# Side-chain changes at a nanobody interface with YdeP

The target is YdeP, a putative helix-turn-helix transcriptional regulator from the Terrabacteria group.

Target sequence: MHKGDYQCQEPSCPTEVTVDVIGGKWKALILTFLLPGPRRFGEISRFLPHASKRMLTLQLRELEEDGVIHREIYKEVPPKVEYSLTPFGETLKPILLLMADWGEKYVGKKLKQLKQVESRTF

Starting nanobody sequence: QWQLVESGGGLVQAGGSLRLSCTASGFTVSDYHMGWYRQTAGNEREWVAFIFTDGTTRYADSVKGRFTISRDNAKNTVYLQMNSLKPEDTAVYYCAALPEDDLDEYHWGQGTPVTVSS

A model of the two together, with the target as the first chain:
Amino acid sequence: MHKGDYQCQEPSCPTEVTVDVIGGKWKALILTFLLPGPRRFGEISRFLPHASKRMLTLQLRELEEDGVIHREIYKEVPPKVEYSLTPFGETLKPILLLMADWGEKYVGKKLKQLKQVESRTF
Amino acid sequence: QWQLVESGGGLVQAGGSLRLSCTASGFTVSDYHMGWYRQTAGNEREWVAFIFTDGTTRYADSVKGRFTISRDNAKNTVYLQMNSLKPEDTAVYYCAALPEDDLDEYHWGQGTPVTVSS
Repeated sequence: MHKGDYQCQEPSCPTEVTVDVIGGKWKALILTFLLPGPRRFGEISRFLPHASKRMLTLQLRELEEDGVIHREIYKEVPPKVEYSLTPFGETLKPILLLMADWGEKYVGKKLKQLKQVESRTF
Repeated sequence: QWQLVESGGGLVQAGGSLRLSCTASGFTVSDYHMGWYRQTAGNEREWVAFIFTDGTTRYADSVKGRFTISRDNAKNTVYLQMNSLKPEDTAVYYCAALPEDDLDEYHWGQGTPVTVSS
């Protein structure tokens, strides 16, 4: 592991590597949805209705290439495809849970700020 | 623009043979799971034969040993060779393409009718 040698910031710091793997709006959400167990493409698509199916396909392929999800096709008819976390991908669970916890606290902070503004306006 | 065009249907006597073709445009057939389905009046479409992207094939029990699905990547075409045809095989035959990931999203051709006379 390379510590933050920041000449052009290379090699990348480990936090940047994590962001490269799970960053953006969709990947962390997909991974969170996979925490309970395997999901089919249609289930992921319904969970993320604002992501286009093309975008979800690209995201899932990138997560698979990064070794954090596994794609299994069952050659039955009709065929079934399931996405699941790899053993390495499972190690993201504490990170994903902490991201959710922080987000919840942030929303709470913002709600208090809005209530304070509304009270002063009154 | 995506298209699947079936051909080769028609009238054939029981015991005869037909070969159906499904030519794709707008995409490459080897990138998709490809299948043949059929539909009789008053019934749902039923699966007949299927070829996965890796070339693995599957057949419904009612056609196993009589029908063969194949793929010609150079012609971007999927075939259904139908041998030992029975009157029960009379149906409209549809080609279908399924993306590797979204297997609930079928892309259908227009259908080609097959009539097997006794």

The site on YdeP spans a helical surface (Phe41, Lys53, Thr57, Leu60, Arg61, Glu64), neighbouring strands (Arg71, Ile73, Val81, Tyr83) and the loop from Lys75 to Pro79. The binder's CDR2 lies mainly against that loop, while its CDR3 reaches the strands and helices. Numbering is sequential along each chain and follows no antibody scheme.

All structures and outcomes are computed predictions, with no laboratory measurement behind them. Each trial alters the best binder so far, called the template, and its changes are kept only if they improve on it.

## 1. Asp54Lys, Arg58Tyr, Leu103Thr

The variant with Asp54Lys, Arg58Tyr and Leu103Thr is predicted to have lower affinity than the starting template. In the template, Asp54 forms a salt bridge with target Lys75, Arg58 hydrogen-bonds to that lysine's backbone, and Leu103 rests on target Pro79, Lys80 and Val81. The variant cannot be placed reliably. Repulsion between the new lysine and target Lys75 is plausible, but no change is isolated.

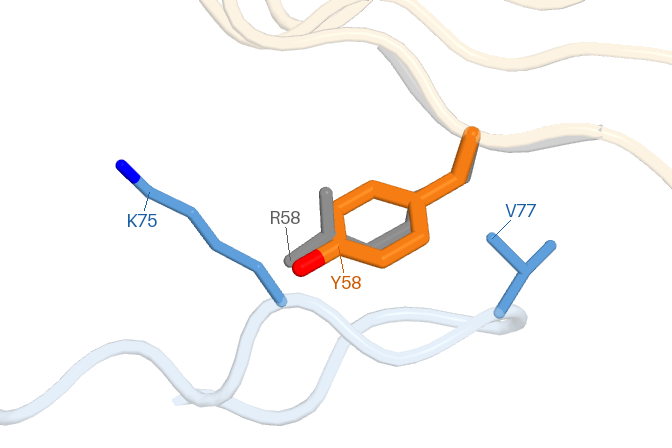
Arg58Tyr is overlaid on the template's pose near target Lys75 and Val77, with the old side chain gray, the new one orange and target residues blue. Here and below, any dashes link polar atoms that lie close in one sampled model; the discussion ignores those that don't recur across predictions.

## 2. Asp101Asn, Asp102Asn

Judged against the template, the variant with Asp101Asn and Asp102Asn has a looser predicted hold. Binder Asp101 pairs with target Arg61 and Arg71, and binder Asp102 with target Lys53. Asparagine keeps the size but removes the charge, which may account for the decline, although the variant's pose is too uncertain to show this.

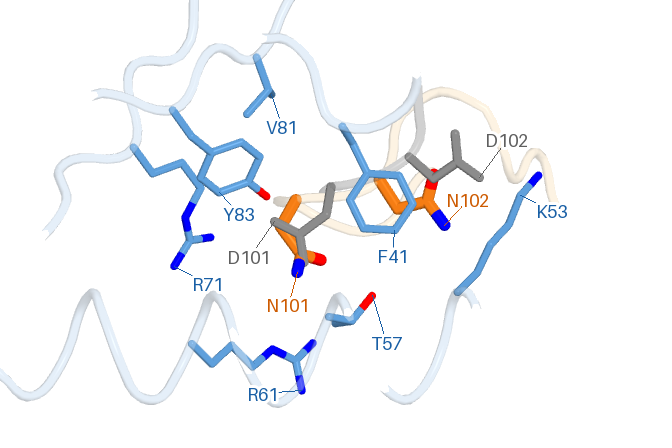
Asp101Asn and Asp102Asn are shown with target Phe41, Lys53, Arg61, Arg71 and Tyr83.

## 3. Phe52Asn

In the Phe52Asn variant, modelled binding is weaker than in the template. The binder's phenylalanine lies against target Ile73, Lys75 and Pro79. No dependable pose emerges with asparagine, which is probably too small and polar to cover that surface.

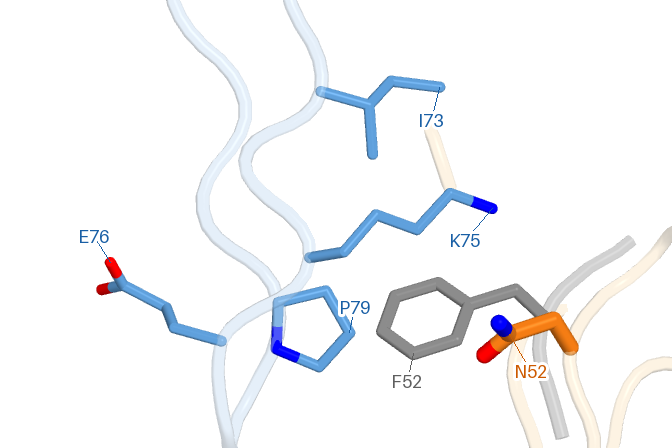
Phe52Asn is shown with target Ile73, Lys75, Glu76 and Pro79.

## 4. Asp101Trp

The Asp101Trp form is predicted to grip the target more tightly and becomes the template. This CDR3 position gives up its salt bridges to target Arg61 and Arg71. Tryptophan instead packs against those arginines and target Thr57, Leu60, Glu64 and Tyr83, with a backbone hydrogen bond to the tyrosine.

Nearby, binder Glu100 loses its salt bridge to target Arg61, while binder Asp104 gains one to target Arg40. The carbon-rich stems of charged side chains can support an aromatic ring, and here broad packing appears to outweigh the lost charge pairs.

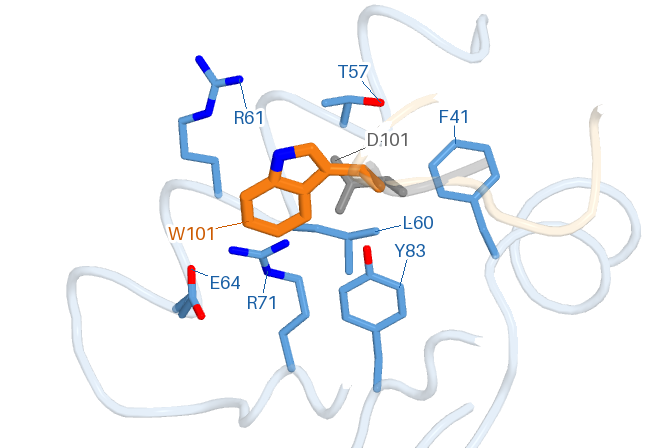
Asp101Trp is shown among target Thr57, Leu60, Arg61, Glu64, Arg71 and Tyr83.

## 5. His33Phe, Asp102Asn

Together, His33Phe and Asp102Asn are predicted to be strongly affinity-enhancing, and both enter the template. In CDR1, Phe33 keeps histidine's contact with target Ile73 and adds Pro79, consistent with a nonpolar ring suiting this patch. Binder Asn102 stays on target Phe41 but lacks the salt bridge to Lys53. Binder Trp47 and Phe50 also gain contact with target Pro78. Neither change can be credited separately.

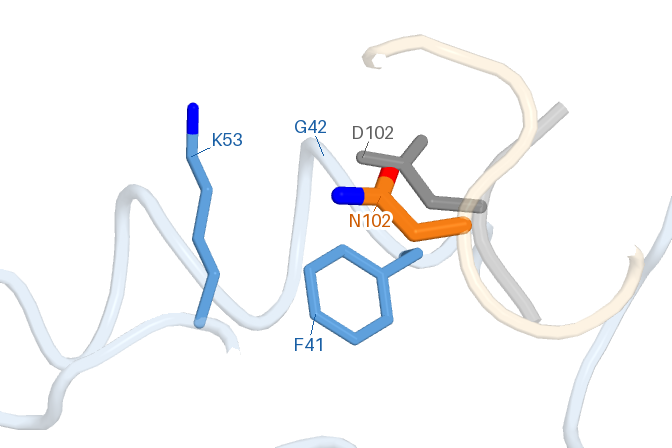
Asp102Asn is shown with target Phe41, Gly42 and Lys53.

## 6. Thr56Asp, Trp101Asp, Asn102Asp

With Thr56Asp, Trp101Asp and Asn102Asp, the computed hold is far looser than the template's. Each new aspartate finds a positive partner on the target: Asp56 pairs with Lys75, Asp101 with Arg61 and Arg71, and Asp102 with Lys53. These salt bridges apparently fail to repay what is lost, which includes tryptophan's packing against target Leu60 and Glu64.

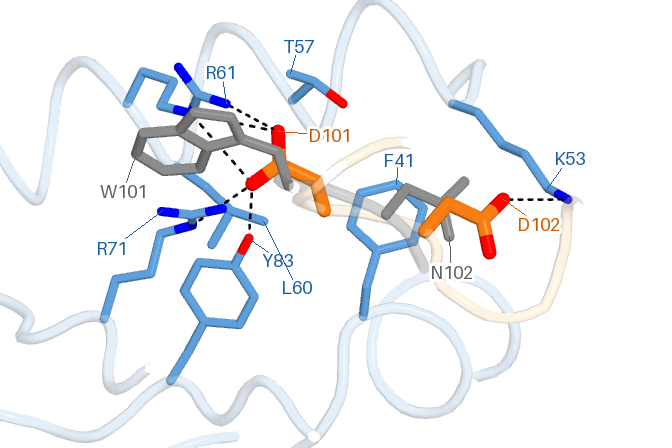
Trp101Asp and Asn102Asp are shown with target Phe41, Lys53, Leu60, Arg61 and Arg71.

## 7. Thr56Asp, Arg58Lys

In the variant carrying Thr56Asp and Arg58Lys, predicted binding is far weaker than in the template. Both CDR2 positions still touch target Lys75. Binder Asp56 adds a salt bridge to it, but Lys58 lacks arginine's hydrogen bond to its backbone. Either change could be responsible.

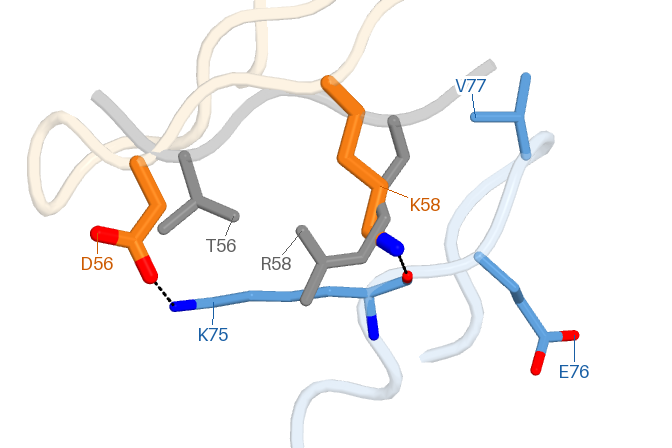
Arg58Lys and Thr56Asp are shown beside target Lys75, Glu76 and Val77.

## 8. Val29Ile, Thr56Asp

The form with Val29Ile and Thr56Asp is expected to grip less tightly than the template. Position 29, in CDR1, has no lasting contact with the target before or after. Binder Asp56 again pairs with target Lys75, and binder Asp31 gains a salt bridge to target Arg61, while binder Trp47 and Phe50 leave target Pro78. The contacts offer no clear cause.

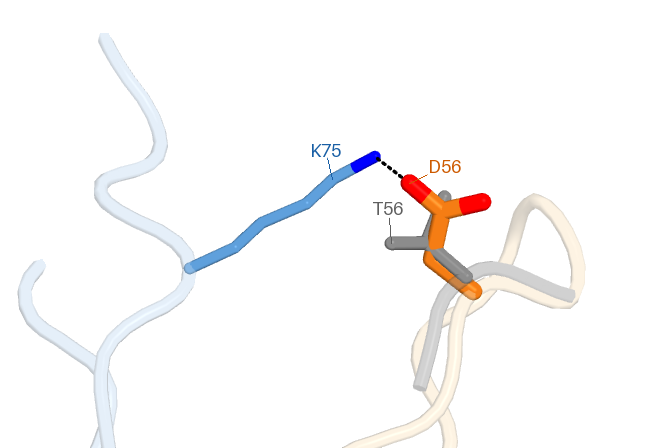
Thr56Asp is shown beside target Lys75.

## 9. Arg58Lys

Arg58Lys alone is predicted to be strongly affinity-lowering. The new lysine still lies against target Lys75 but makes no hydrogen bond to its backbone. Because the positive charge is conserved, the result suggests that this position depends on the reach and hydrogen-bonding geometry of arginine's guanidinium group.

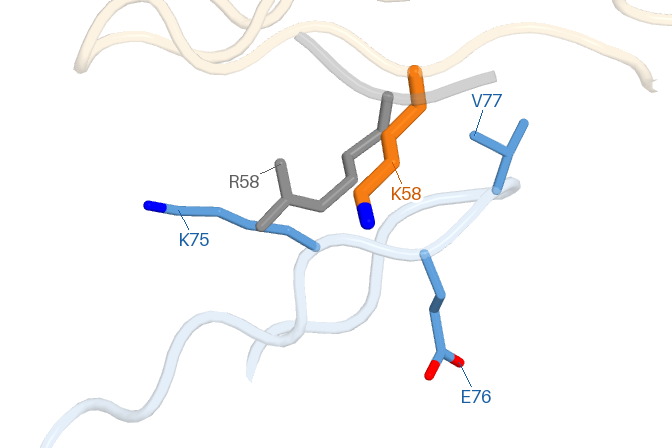
Arg58Lys is shown with target Lys75, Glu76 and Val77.

## 10. Thr56Asp

Judged against the template, the Thr56Asp variant's modelled hold is far looser. Aspartate keeps threonine's packing against target Lys75 and adds a salt bridge. Around it, binder Trp47 and Phe50 lose target Pro78, binder Phe52 loses target Ile73, and binder Trp47 and Arg58 gain target Val77. Whether these shifts cause the decline is unclear, but the added charge pair does not prevent it.

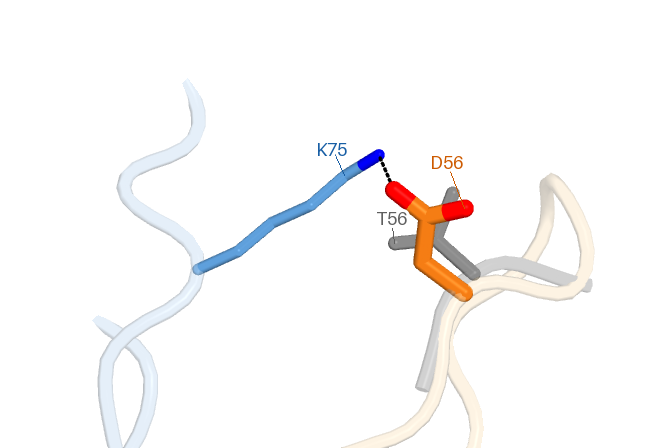
Thr56Asp is shown with target Lys75.

## 11. Arg58Lys, Trp101Asp

With Arg58Lys and Trp101Asp, computed binding is far weaker than in the template. The changes remove the arginine that bonds to the backbone of target Lys75 and the ring that spans the target's helix and strands. The variant has no reliable placement, possibly because CDR2 and CDR3 lose support together.

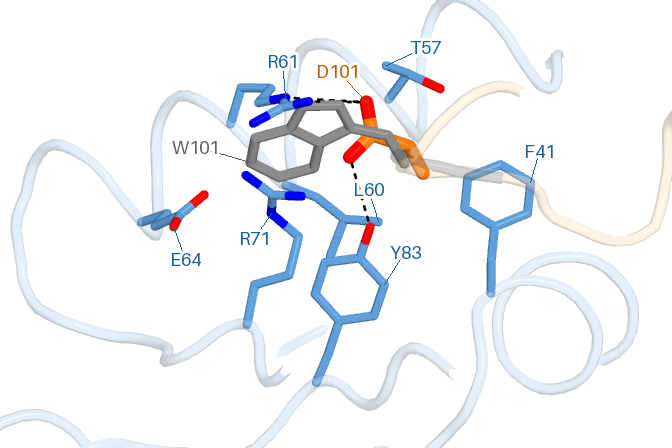
Trp101Asp is shown among target Thr57, Leu60, Arg61, Glu64, Arg71 and Tyr83.

## 12. Asp31Thr, Arg58Lys

The form with Asp31Thr and Arg58Lys is predicted to grip far less tightly than the template. Neither side chain at CDR1 position 31 engages the target consistently. Binder Lys58 touches target Lys75 and Val77 but again lacks the backbone hydrogen bond. The result resembles that of Arg58Lys alone, with no evident rescue by Asp31Thr.

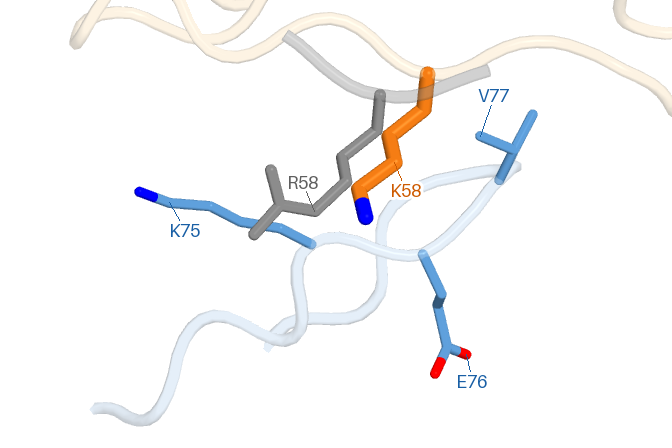
Arg58Lys is shown beside target Lys75, Glu76 and Val77.

## 13. Glu100Tyr, Trp101Tyr, Asp104Gln

The combination of Glu100Tyr, Trp101Tyr and Asp104Gln is modelled as strongly affinity-lowering. In the template, Glu100 forms a salt bridge with target Arg71, Trp101 packs broadly, and Asp104 only grazes target Gly42. The variant's pose is uncertain. Lost charge and a smaller ring may both contribute, so tyrosine at position 101 cannot be judged by itself.

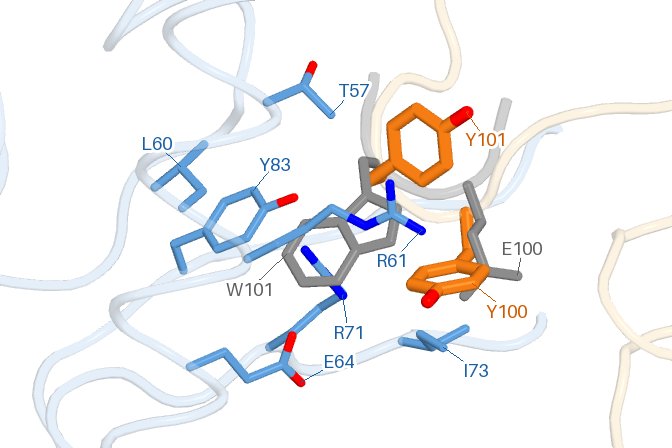
Trp101Tyr and Glu100Tyr are shown with target Leu60, Arg61, Arg71, Ile73 and Tyr83.

## 14. Thr56Asp, Pro99Ser, Leu103Ala

With Thr56Asp, Pro99Ser and Leu103Ala, the predicted hold is firmer than the template's, and all three changes are carried forward. Binder Asp56 pairs with target Lys75, while CDR3 position 99 has no stable target contact in either form. Binder Ala103 keeps leucine's contact with target Val81 but gives up Pro79 and Lys80.

The surrounding contacts shift much as they do with Thr56Asp alone, apart from binder Phe33 reaching target Val81, so they do little to explain the opposite outcome. Replacing a rigid proline, trimming the leucine, or both may let CDR3 settle more favorably.

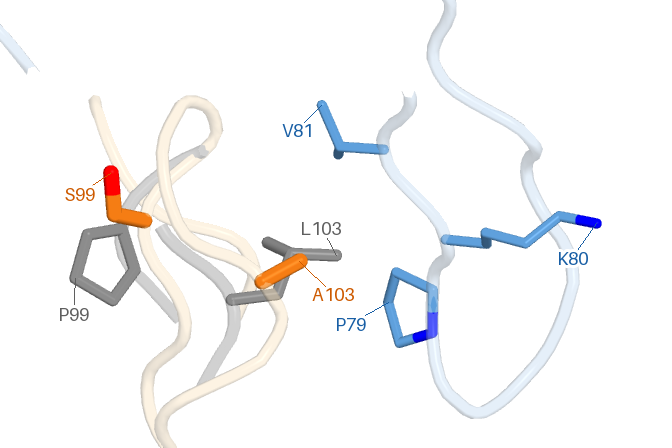
Leu103Ala and Pro99Ser are shown with target Pro79, Lys80 and Val81.

## 15. Trp101Asp

In the Trp101Asp variant, predicted binding is weaker than in the new template. Aspartate restores salt bridges to target Arg61 and Arg71 and keeps the backbone hydrogen bond to Tyr83, but its packing shrinks to Thr57. This isolated reversal supports the inference that filling this part of the site matters more than matching its charge.

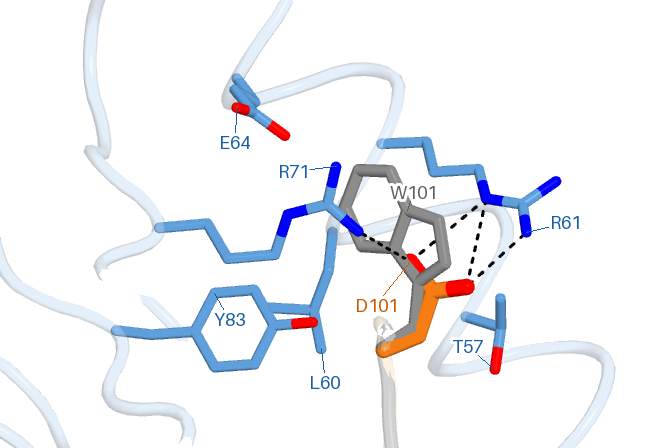
Trp101Asp is shown with target Thr57, Leu60, Arg61, Glu64, Arg71 and Tyr83.

## 16. Phe50Met, Phe52Thr, Leu98Val

The form with Phe50Met, Phe52Thr and Leu98Val is computed to grip less tightly than the template. Binder Met50 preserves contact with target Val77 and Pro79, but binder Thr52 loses that proline and Val98 scarcely reaches it. Thinner nonpolar cover over the target loop is a likely cause, although the changes are not separated.

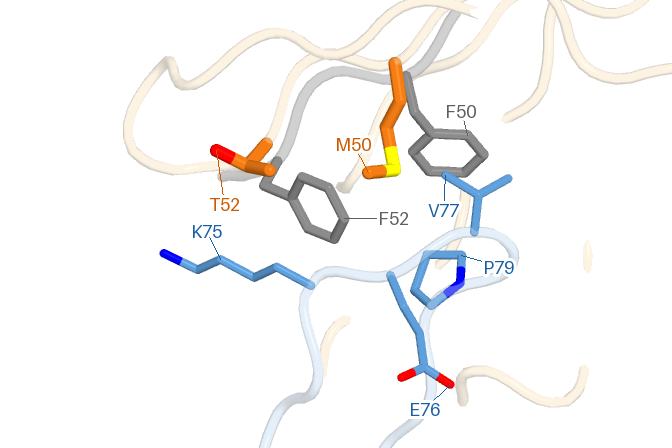
Phe50Met and Phe52Thr are shown with target Lys75, Glu76, Val77 and Pro79.

## 17. Phe52Tyr, Asp104Tyr

Together, Phe52Tyr and Asp104Tyr are predicted to be affinity-lowering. Binder Tyr52 keeps the ring's packing and adds hydrogen bonds to the backbone of target Lys75 and Glu76. Binder Tyr104 rests on target Gly42, losing aspartate's hydrogen bond to that residue's backbone and its salt bridge to target Arg40. Those losses may outweigh the gains, or the hydroxyl at position 52 may carry its own burial cost.

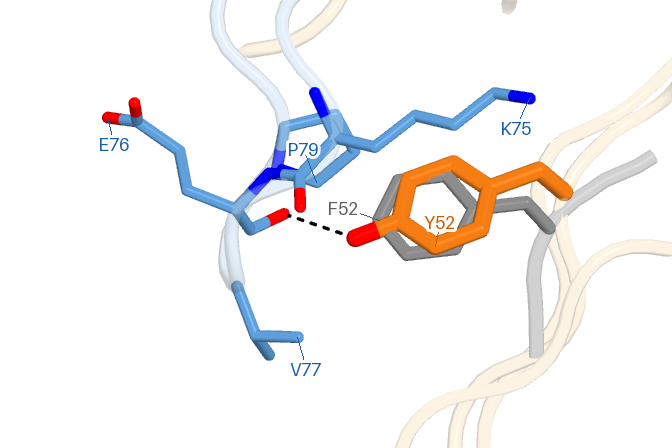
Phe52Tyr is shown with target Lys75, Glu76, Val77 and Pro79.

## 18. Met34Phe

The Met34Phe variant's predicted hold is about as firm as the template's, so methionine stays. Neither side chain makes sustained contact with the target, which may explain why this CDR1 position tolerates the exchange.

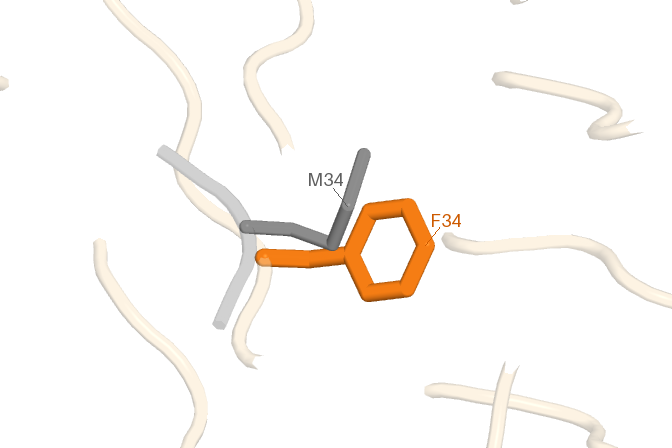
Met34Phe is shown with no target residue near enough to draw.

## 19. Trp101Asp, Asn102Asp

With Trp101Asp and Asn102Asp, modelled binding is weaker than in the template. Binder Asp101 again trades broad packing for salt bridges to target Arg61 and Arg71. Binder Asp102 stays on target Phe41 without recovering a salt bridge to Lys53, and binder Asp104 loses its hydrogen bond to target Gly42. Given trial 15, removing tryptophan could be enough to explain the result.

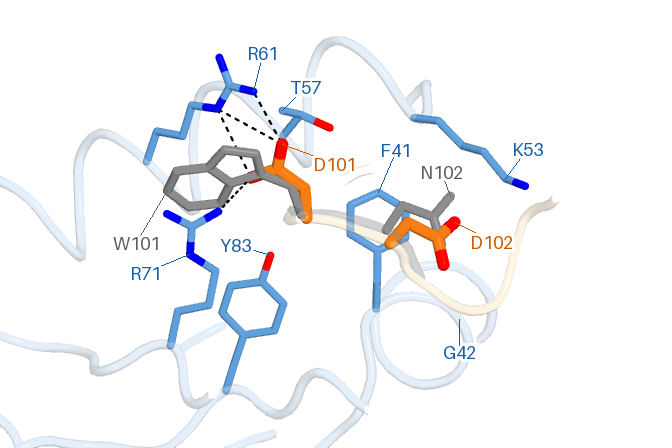
Trp101Asp and Asn102Asp are shown with target Phe41, Gly42, Lys53, Arg61 and Arg71.

## Final design

The best design comes from trial 14 and carries His33Phe, Thr56Asp, Pro99Ser, Asp101Trp, Asp102Asn and Leu103Ala. Its predicted binding is far stronger than the starting design's, and its interface is modelled with confidence.

Final sequence: QWQLVESGGGLVQAGGSLRLSCTASGFTVSDYFMGWYRQTAGNEREWVAFIFTDGDTRYADSVKGRFTISRDNAKNTVYLQMNSLKPEDTAVYYCAALSEWNADEYHWGQGTPVTVSS

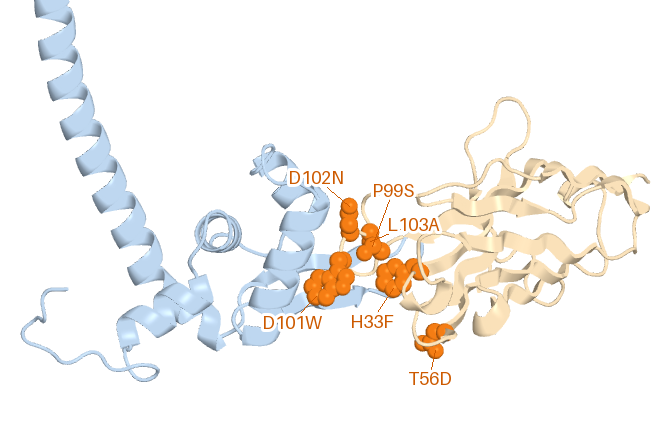
The final complex is shown with the target pale blue, the binder pale orange and side chains that differ from the start as orange spheres.

## What the predictions favor against YdeP

In CDR3, the predictions favor tryptophan at position 101, packed between the target's Thr57 to Glu64 helix and its strand residues Arg71 and Tyr83. Acidic binder residues at 100, 104 and 105 pair with target Arg71, Arg40 and Lys53, respectively, although none is tested alone.

Across the target's Ile73 to Pro79 stretch, they favor aromatic and nonpolar cover from binder Phe33, Trp47, Phe50, Phe52 and Leu98, with the most direct evidence for Phe52. They also favor arginine at binder position 58, hydrogen-bonded to the backbone of target Lys75.

The binder's Phe33, neutral Asn102 and small Ser99 and Ala103 are supported only in combinations. Binder Asp56 appears in an improved design only alongside Ser99 and Ala103, and is strongly disfavored alone. The predictions argue against lysine at 58, small polar residues at 52 and aspartate at 101, and against adding an acidic side chain merely because a positive target residue lies within reach.